# Designing a nanobody against a relaxase domain

The target is a relaxase/mobilization nuclease domain-containing protein from Eubacteriales.

Target sequence: MAVNKTINKRTNTHGAMRNCIEYVLRQDKTSELLTYVTGPYCHNEINYDLVYRTFLEEKKMWNKDTGRMYAHNIISWHKDEQITPEQAFEFGKEFAENWFSGFQTLVAVHKDKDHIHCHLVTNSVSYEDGRK

Starting nanobody (numbered sequentially, like the target, without an antibody scheme): QVQLQESGGGLVQPGGSLRLSCAASGSDGSILFAGWYRQAPGKQREPVAISISESNILYAEPVKGRFTISRDNAQNKVYLQMNSLKPEDTAVYYCWLLLRSSTPSSWGQGTQVTVSS

Predicted complex (target, then binder):
Amino acid sequence: MAVNKTINKRTNTHGAMRNCIEYVLRQDKTSELLTYVTGPYCHNEINYDLVYRTFLEEKKMWNKDTGRMYAHNIISWHKDEQITPEQAFEFGKEFAENWFSGFQTLVAVHKDKDHIHCHLVTNSVSYEDGRK
Amino acid sequence: QVQLQESGGGLVQPGGSLRLSCAASGSDGSILFAGWYRQAPGKQREPVAISISESNILYAEPVKGRFTISRDNAQNKVYLQMNSLKPEDTAVYYCWLLLRSSTPSSWGQGTQVTVSS
């Protein structure tokens, strides 16, 4: 059964943002390197420090480094959906490009015993025009 | 290469209904993911309804309770039933599909929906 949820706590600090990005990019959860970042940064390399720094630089550039720092959405498929990690990843990339257009979004696919999870971590400040 | 064609758009009064249809051709694969997006003049394209599976559907908040996405897997068609239409629903509506046999996904050319008295 496919389920989506938004994680809505403690999104107002840099430390929380860093921890979320680091968690989503943990190698022991990502059995394949199925990671993607929307927007103009991190095209050659995706690691949590680089993603975190580009999220911060966007906030600094627009002078909007207060309030909510990021959003974390998870889309999950139960194993009975017969979805591969690669198919979930194609969905996650398209979803991030269109649902969060103009905001840098980290996409990562995790697989556990019973589920495939597509994590979406989205910056709170747009790289296009600095909107929140 | 999959080709998508939307139909069913048009001019309708506020409170009215339209049913959009999207037909896929050029592949025999069944629909894995399907969606409807829209773009109003001067705005970025935004999601309207996304079918993650046959039983799991996401709707954008402005359309919840008014719009219904559905599939016909035998005909490789996707529908958007739009009820209680409002002027702010005016946009070009685009179909998006990912077939089980195909990567990448495909987009339609769009169909205009205009809601005005």

Every structure here, and every gain, loss or tie, is a computed estimate rather than a measurement.

## The CDR1 loop

What happens when p.Leu32Glu puts an acid in the binder's CDR1?

Result: Predicted binding is much weaker. Leu32 rests against target Ile83 and Gln87, whereas the glutamate candidate cannot be placed reliably on the target. A charge is probably a poor neighbour for the hydrocarbon side chain of Ile83.

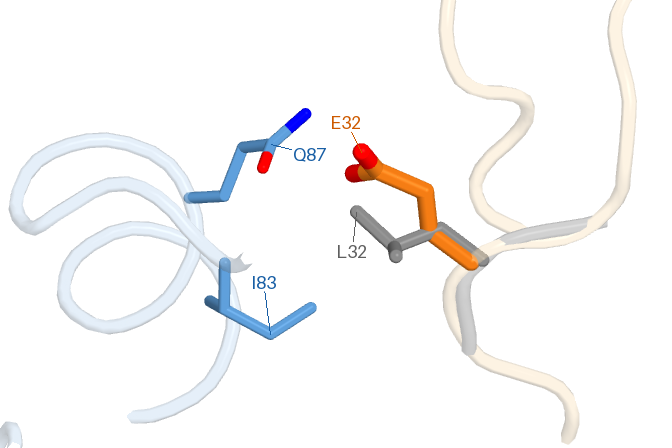
The p.Leu32Glu candidate laid onto the parent's pose near target Ile83 and Gln87, with the old side chain gray, the new one orange and target residues blue. In every panel, a dashed line is a polar contact in that particular model; the description keeps to bonds found in a majority of the models.

How does a small, uncharged residue fare there, with p.Leu32Thr?

Result: This candidate falls far behind in the prediction, again without a dependable pose. Charge alone therefore cannot explain both outcomes. Reaching target Ile83 and Gln87 seems to take leucine's length and nonpolar surface.

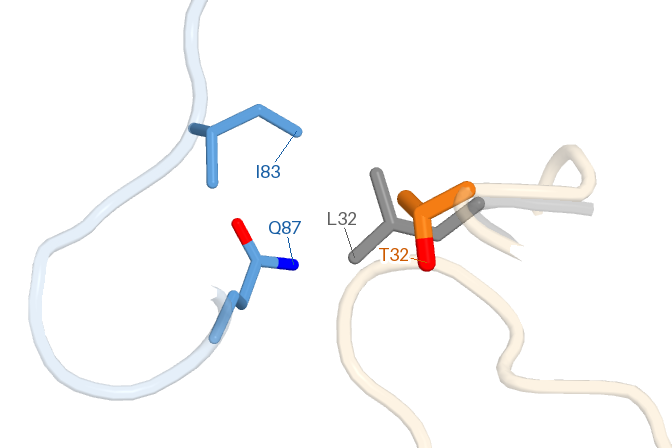
The p.Leu32Thr substitution with target Ile83 and Gln87.

## Around target Glu81 and Phe91

What does an aromatic ring do in CDR2, with p.Ser53Tyr?

Result: The modelled interface deteriorates. Ser53 only grazes target Ala2 and Glu81, and with tyrosine the binder's position becomes uncertain. A light contact need not mean there is room for a ring.

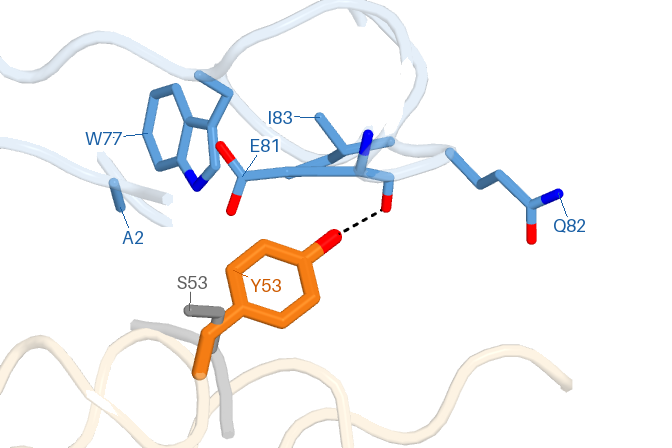
The p.Ser53Tyr substitution with target Ala2, Trp77, Glu81, Gln82 and Ile83.

Can lysine stand in for tryptophan in CDR3, with p.Trp96Lys?

Result: Predicted binding is weaker. Trp96 lies against Phe91 and Glu94 on a target helix. Lysine could in principle pair with the glutamate, but no reliable pose emerges, suggesting that a flexible, charged chain is a poor replacement for a flat ring.

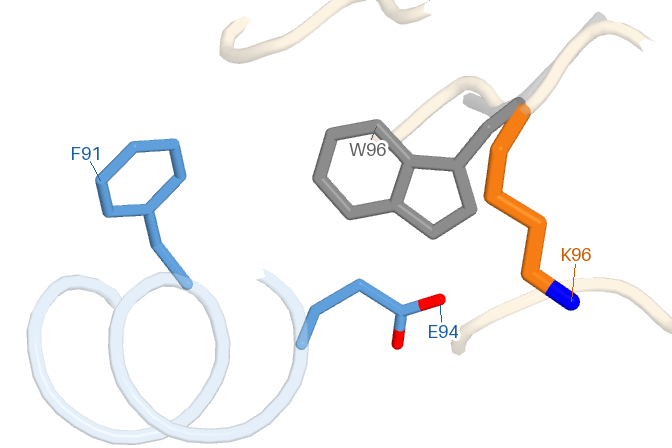
The p.Trp96Lys substitution with target Phe91 and Glu94.

What follows from p.Phe33Gln in CDR1?

Result: The candidate comes out far behind in the prediction. Phe33 nestles among target Trp77, Ile83 and Phe91, and the glutamine version finds no settled placement. These nonpolar neighbours probably offer an amide little in return for shedding its water.

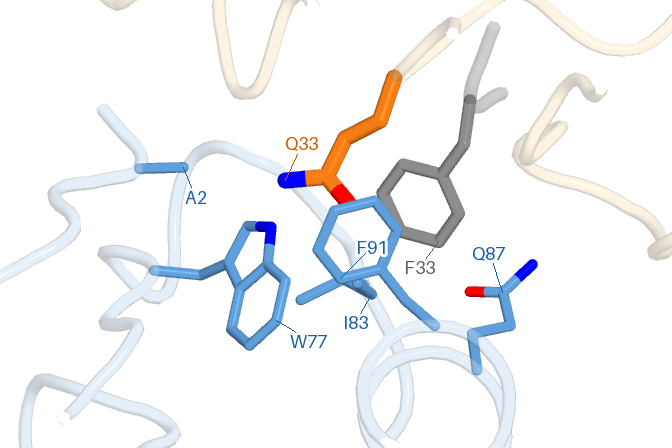
The p.Phe33Gln substitution with target Ala2, Trp77, Ile83, Gln87 and Phe91.

How does reversing a CDR3 charge with p.Arg100Asp play out?

Result: The modelled interface deteriorates. Arg100 brushes target Glu81, Gln82 and Gln87, while aspartate leaves the pose in doubt. Repulsion from Glu81 is a plausible cause, since charges act even without close contact.

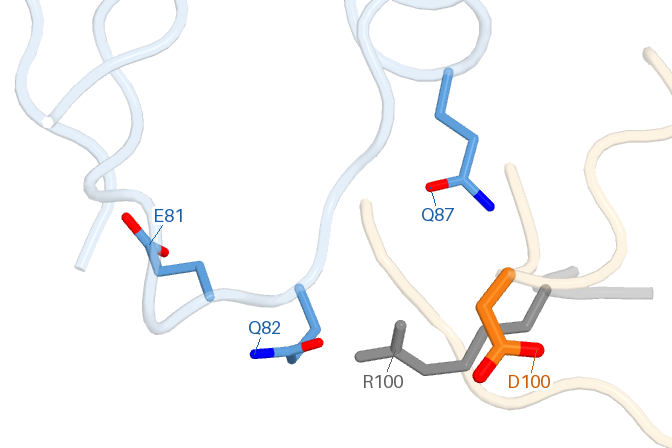
The p.Arg100Asp substitution with target Glu81, Gln82 and Gln87.

Back in the first part of CDR3, what comes of p.Trp96His?

Result: Predicted binding is about the same, and the parent sequence is retained. His96 stays against target Glu94 but loses Phe91, and binder Phe33 loses target Trp77 and Ile83. Set beside the lysine candidate, this suggests that having a ring matters more here than its size.

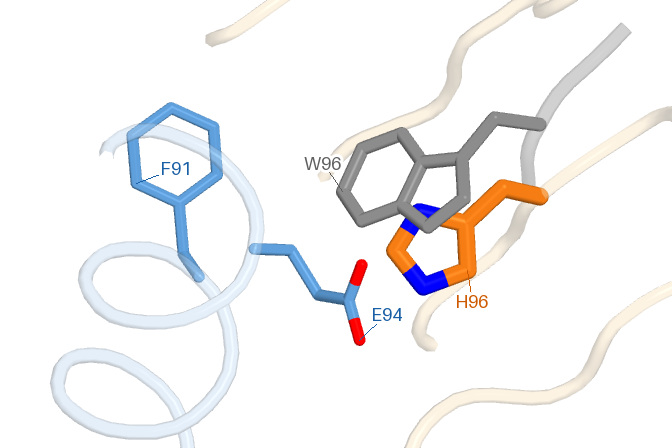
The p.Trp96His substitution with target Phe91 and Glu94.

What if CDR1 trades a ring for a branched hydrocarbon, with p.Phe33Ile?

Result: Predicted binding is much stronger, and this candidate becomes the parent sequence. Ile33 keeps target Trp77 and Phe91 but gives up Ile83. Binder Leu32 also loses target Gln87, and binder Ile52 loses target Phe91, so the contacts do not explain the gain. Isoleucine may simply fit more comfortably while remaining nonpolar, unlike glutamine.

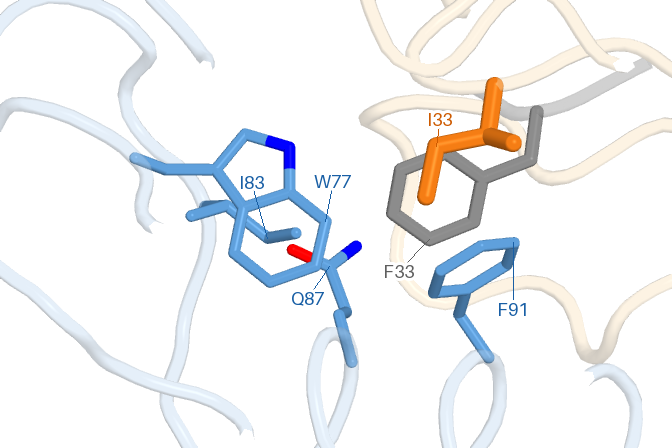
The p.Phe33Ile substitution with target Trp77, Ile83, Gln87 and Phe91.

## The target's N-terminal strand and the CDR3 loop

With Ile33 in place, what does p.Asn56Val do in CDR2?

Result: The candidate draws level in the prediction and is not carried forward. Asn56 touches target Ala2 and hydrogen-bonds to its backbone. Valine keeps the contact without the bond, which therefore appears dispensable.

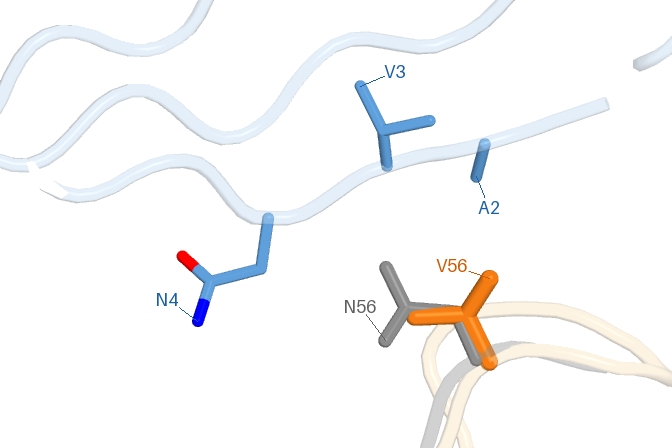
The p.Asn56Val substitution with target Ala2, Val3 and Asn4.

Does adding a methyl group in CDR3, with p.Ser101Thr, matter?

Result: The modelled interface is about as good as before, so the parent sequence stands. The backbone of binder Ser101 hydrogen-bonds to target Gln87, whereas Thr101 makes no lasting contact. Binder Ser105 loses its hydrogen bonds to target Glu90, and binder Pro104 moves against that residue. The loop seems able to rearrange at little net cost.

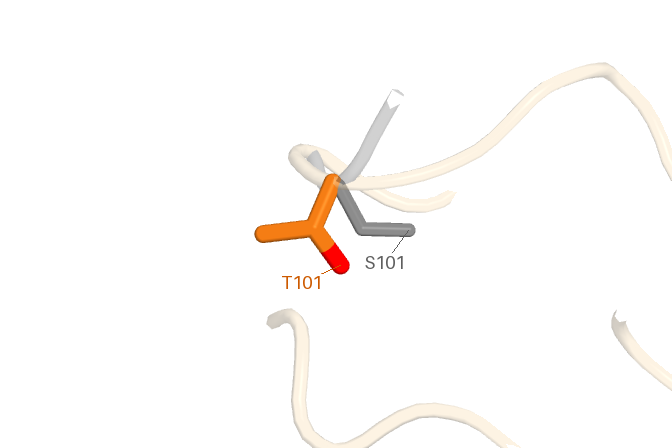
The p.Ser101Thr substitution, with no target residue near enough to be drawn.

Returning to CDR2, how does p.Asn56Leu compare?

Result: The modelled interface improves greatly, giving a new parent sequence. Leu56 gives up the hydrogen bond to target Ala2 but lies along Ala2, Val3 and Asn4. Valine meets only Ala2, so leucine's extra reach is the likely advantage.

Other contacts shift too. Binder Leu32 regains target Gln87, binder Ile52 regains target Phe91, and binder Tyr37 forms a hydrogen bond to target Trp99. Binder Gln44 loses its bond to target Ser101.

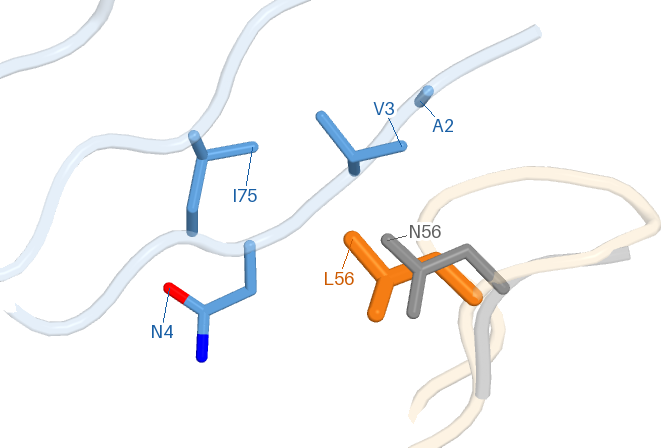
The p.Asn56Leu substitution with target Ala2, Val3, Asn4 and Ile75.

## The target's aromatic patch and its rim

On a parent carrying Ile33 and Leu56, what is the effect of swapping isomers in CDR2 with p.Ile52Leu?

Result: Predicted binding is much weaker. Ile52 fits against target Ile75, Trp77 and Phe91. Leucine keeps Ile75 and Phe91 but trades the snug contact with Trp77 for a backbone hydrogen bond to it. Binder Tyr37 loses its bond to target Trp99, while binder Gln44 recovers its bond to target Ser101. The new bonds apparently cannot make up for the altered fit.

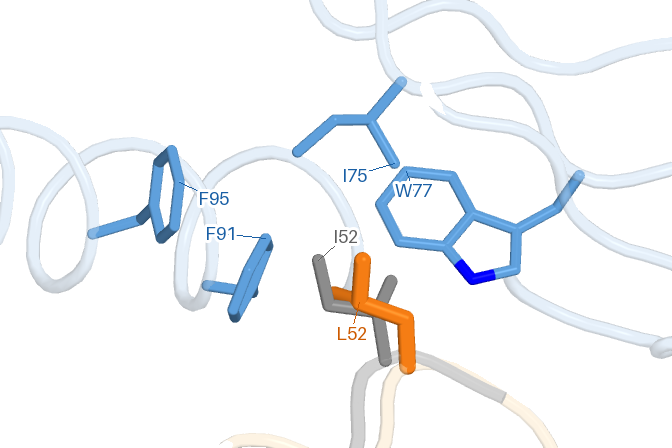
The p.Ile52Leu substitution with target Ile75, Trp77, Phe91 and Phe95.

And the reverse swap further along CDR2, p.Leu58Ile?

Result: Predicted binding hardly changes, and the parent sequence keeps Leu58. Both side chains lean on target Phe95 and Trp99. This spot seems to accept either branching pattern as long as the rings are covered.

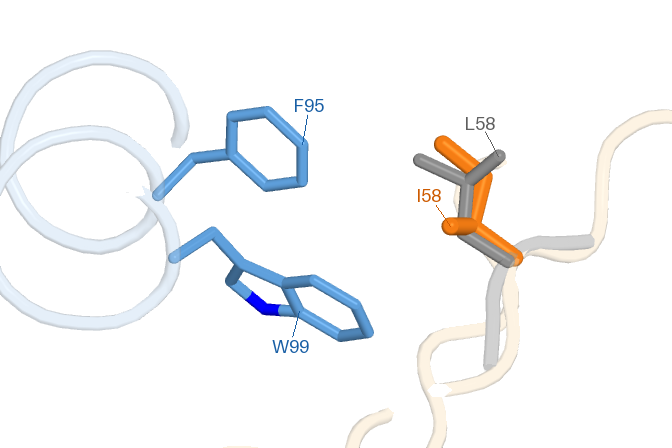
The p.Leu58Ile substitution with target Phe95 and Trp99.

How does glutamine fare in CDR1 on the current parent, with p.Ile33Gln?

Result: It comes out far behind in the prediction. Ile33 now rests on target Phe91 alone, yet replacing it leaves no trustworthy pose. Glutamine has this effect in both backgrounds, which points to a need for a nonpolar side chain.

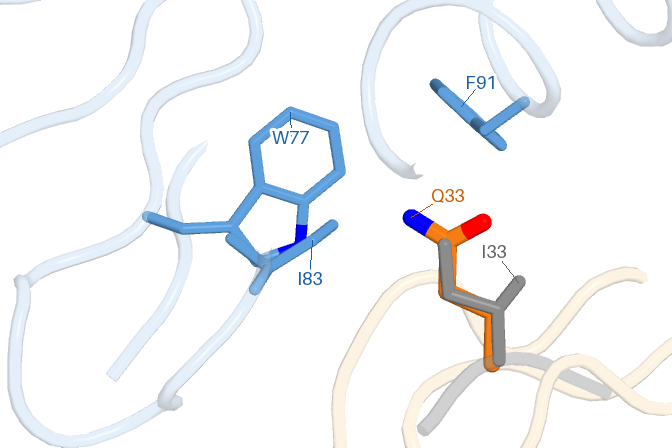
The p.Ile33Gln candidate laid onto the parent's pose, with target Trp77, Ile83 and Phe91.

What does p.Pro104Lys bring to CDR3?

Result: The candidate comes out ahead in the prediction and becomes the parent sequence. Proline and lysine alike only skim target Glu90. Binder Tyr37 gains close contact with target Trp99, while binder Leu99 loses a backbone hydrogen bond to target Gln87. Attraction to the acidic helix or a more flexible loop could help, but no salt bridge appears and the contacts leave the cause open.

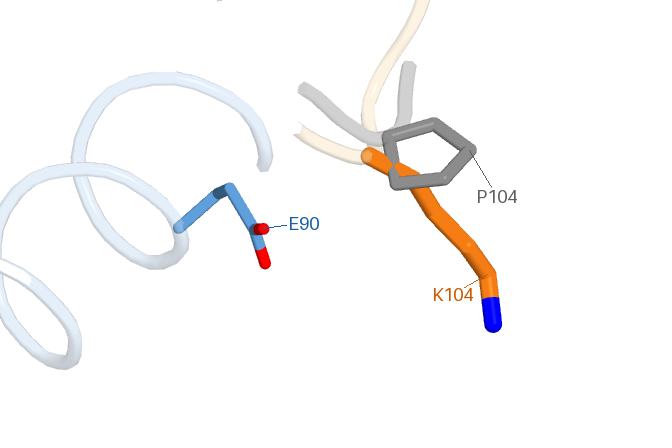
The p.Pro104Lys substitution with target Glu90.

## What this target asks of a binder

The best design carries p.Phe33Ile/p.Asn56Leu/p.Pro104Lys. Its predicted binding is much stronger than that of the starting nanobody, and its interface is modelled with confidence.

Final sequence: QVQLQESGGGLVQPGGSLRLSCAASGSDGSILIAGWYRQAPGKQREPVAISISESLILYAEPVKGRFTISRDNAQNKVYLQMNSLKPEDTAVYYCWLLLRSSTKSSWGQGTQVTVSS

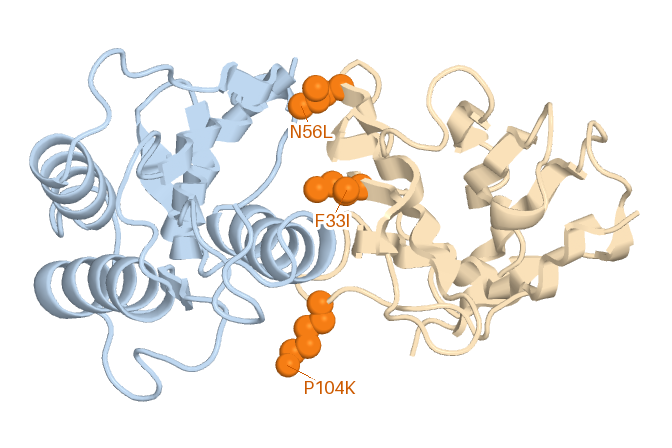
The final complex, with the target pale blue, the binder pale orange and the side chains changed by p.Phe33Ile/p.Asn56Leu/p.Pro104Lys as orange spheres.

The predictions favor well-fitted nonpolar side chains over the target's hydrophobic face. Binder Leu32 covers target Ile83 and Gln87, binder Ile33 meets target Phe91, and binder Ile52 spans target Ile75, Trp77 and Phe91. Binder position 56 does best with leucine's reach along target Ala2 to Asn4. Position 58 takes leucine or isoleucine against target Phe95 and Trp99. Binder Tyr37, Pro47 and Ile50 also contact target Trp99, though no candidate tests them.

In CDR3, the predictions favor a ring at binder position 96 beside target Glu94, arginine at 100 near target Glu81, and lysine at 104 near target Glu90. Hydrogen bonds from this loop reach target Glu81, Gln87 and Glu90.

In the binder, the predictions argue against glutamate or threonine at 32, glutamine at 33, leucine at 52, tyrosine at 53, lysine at 96 and aspartate at 100. Around the hydrophobic face, they appear to reward side-chain shape more than extra hydrogen bonds.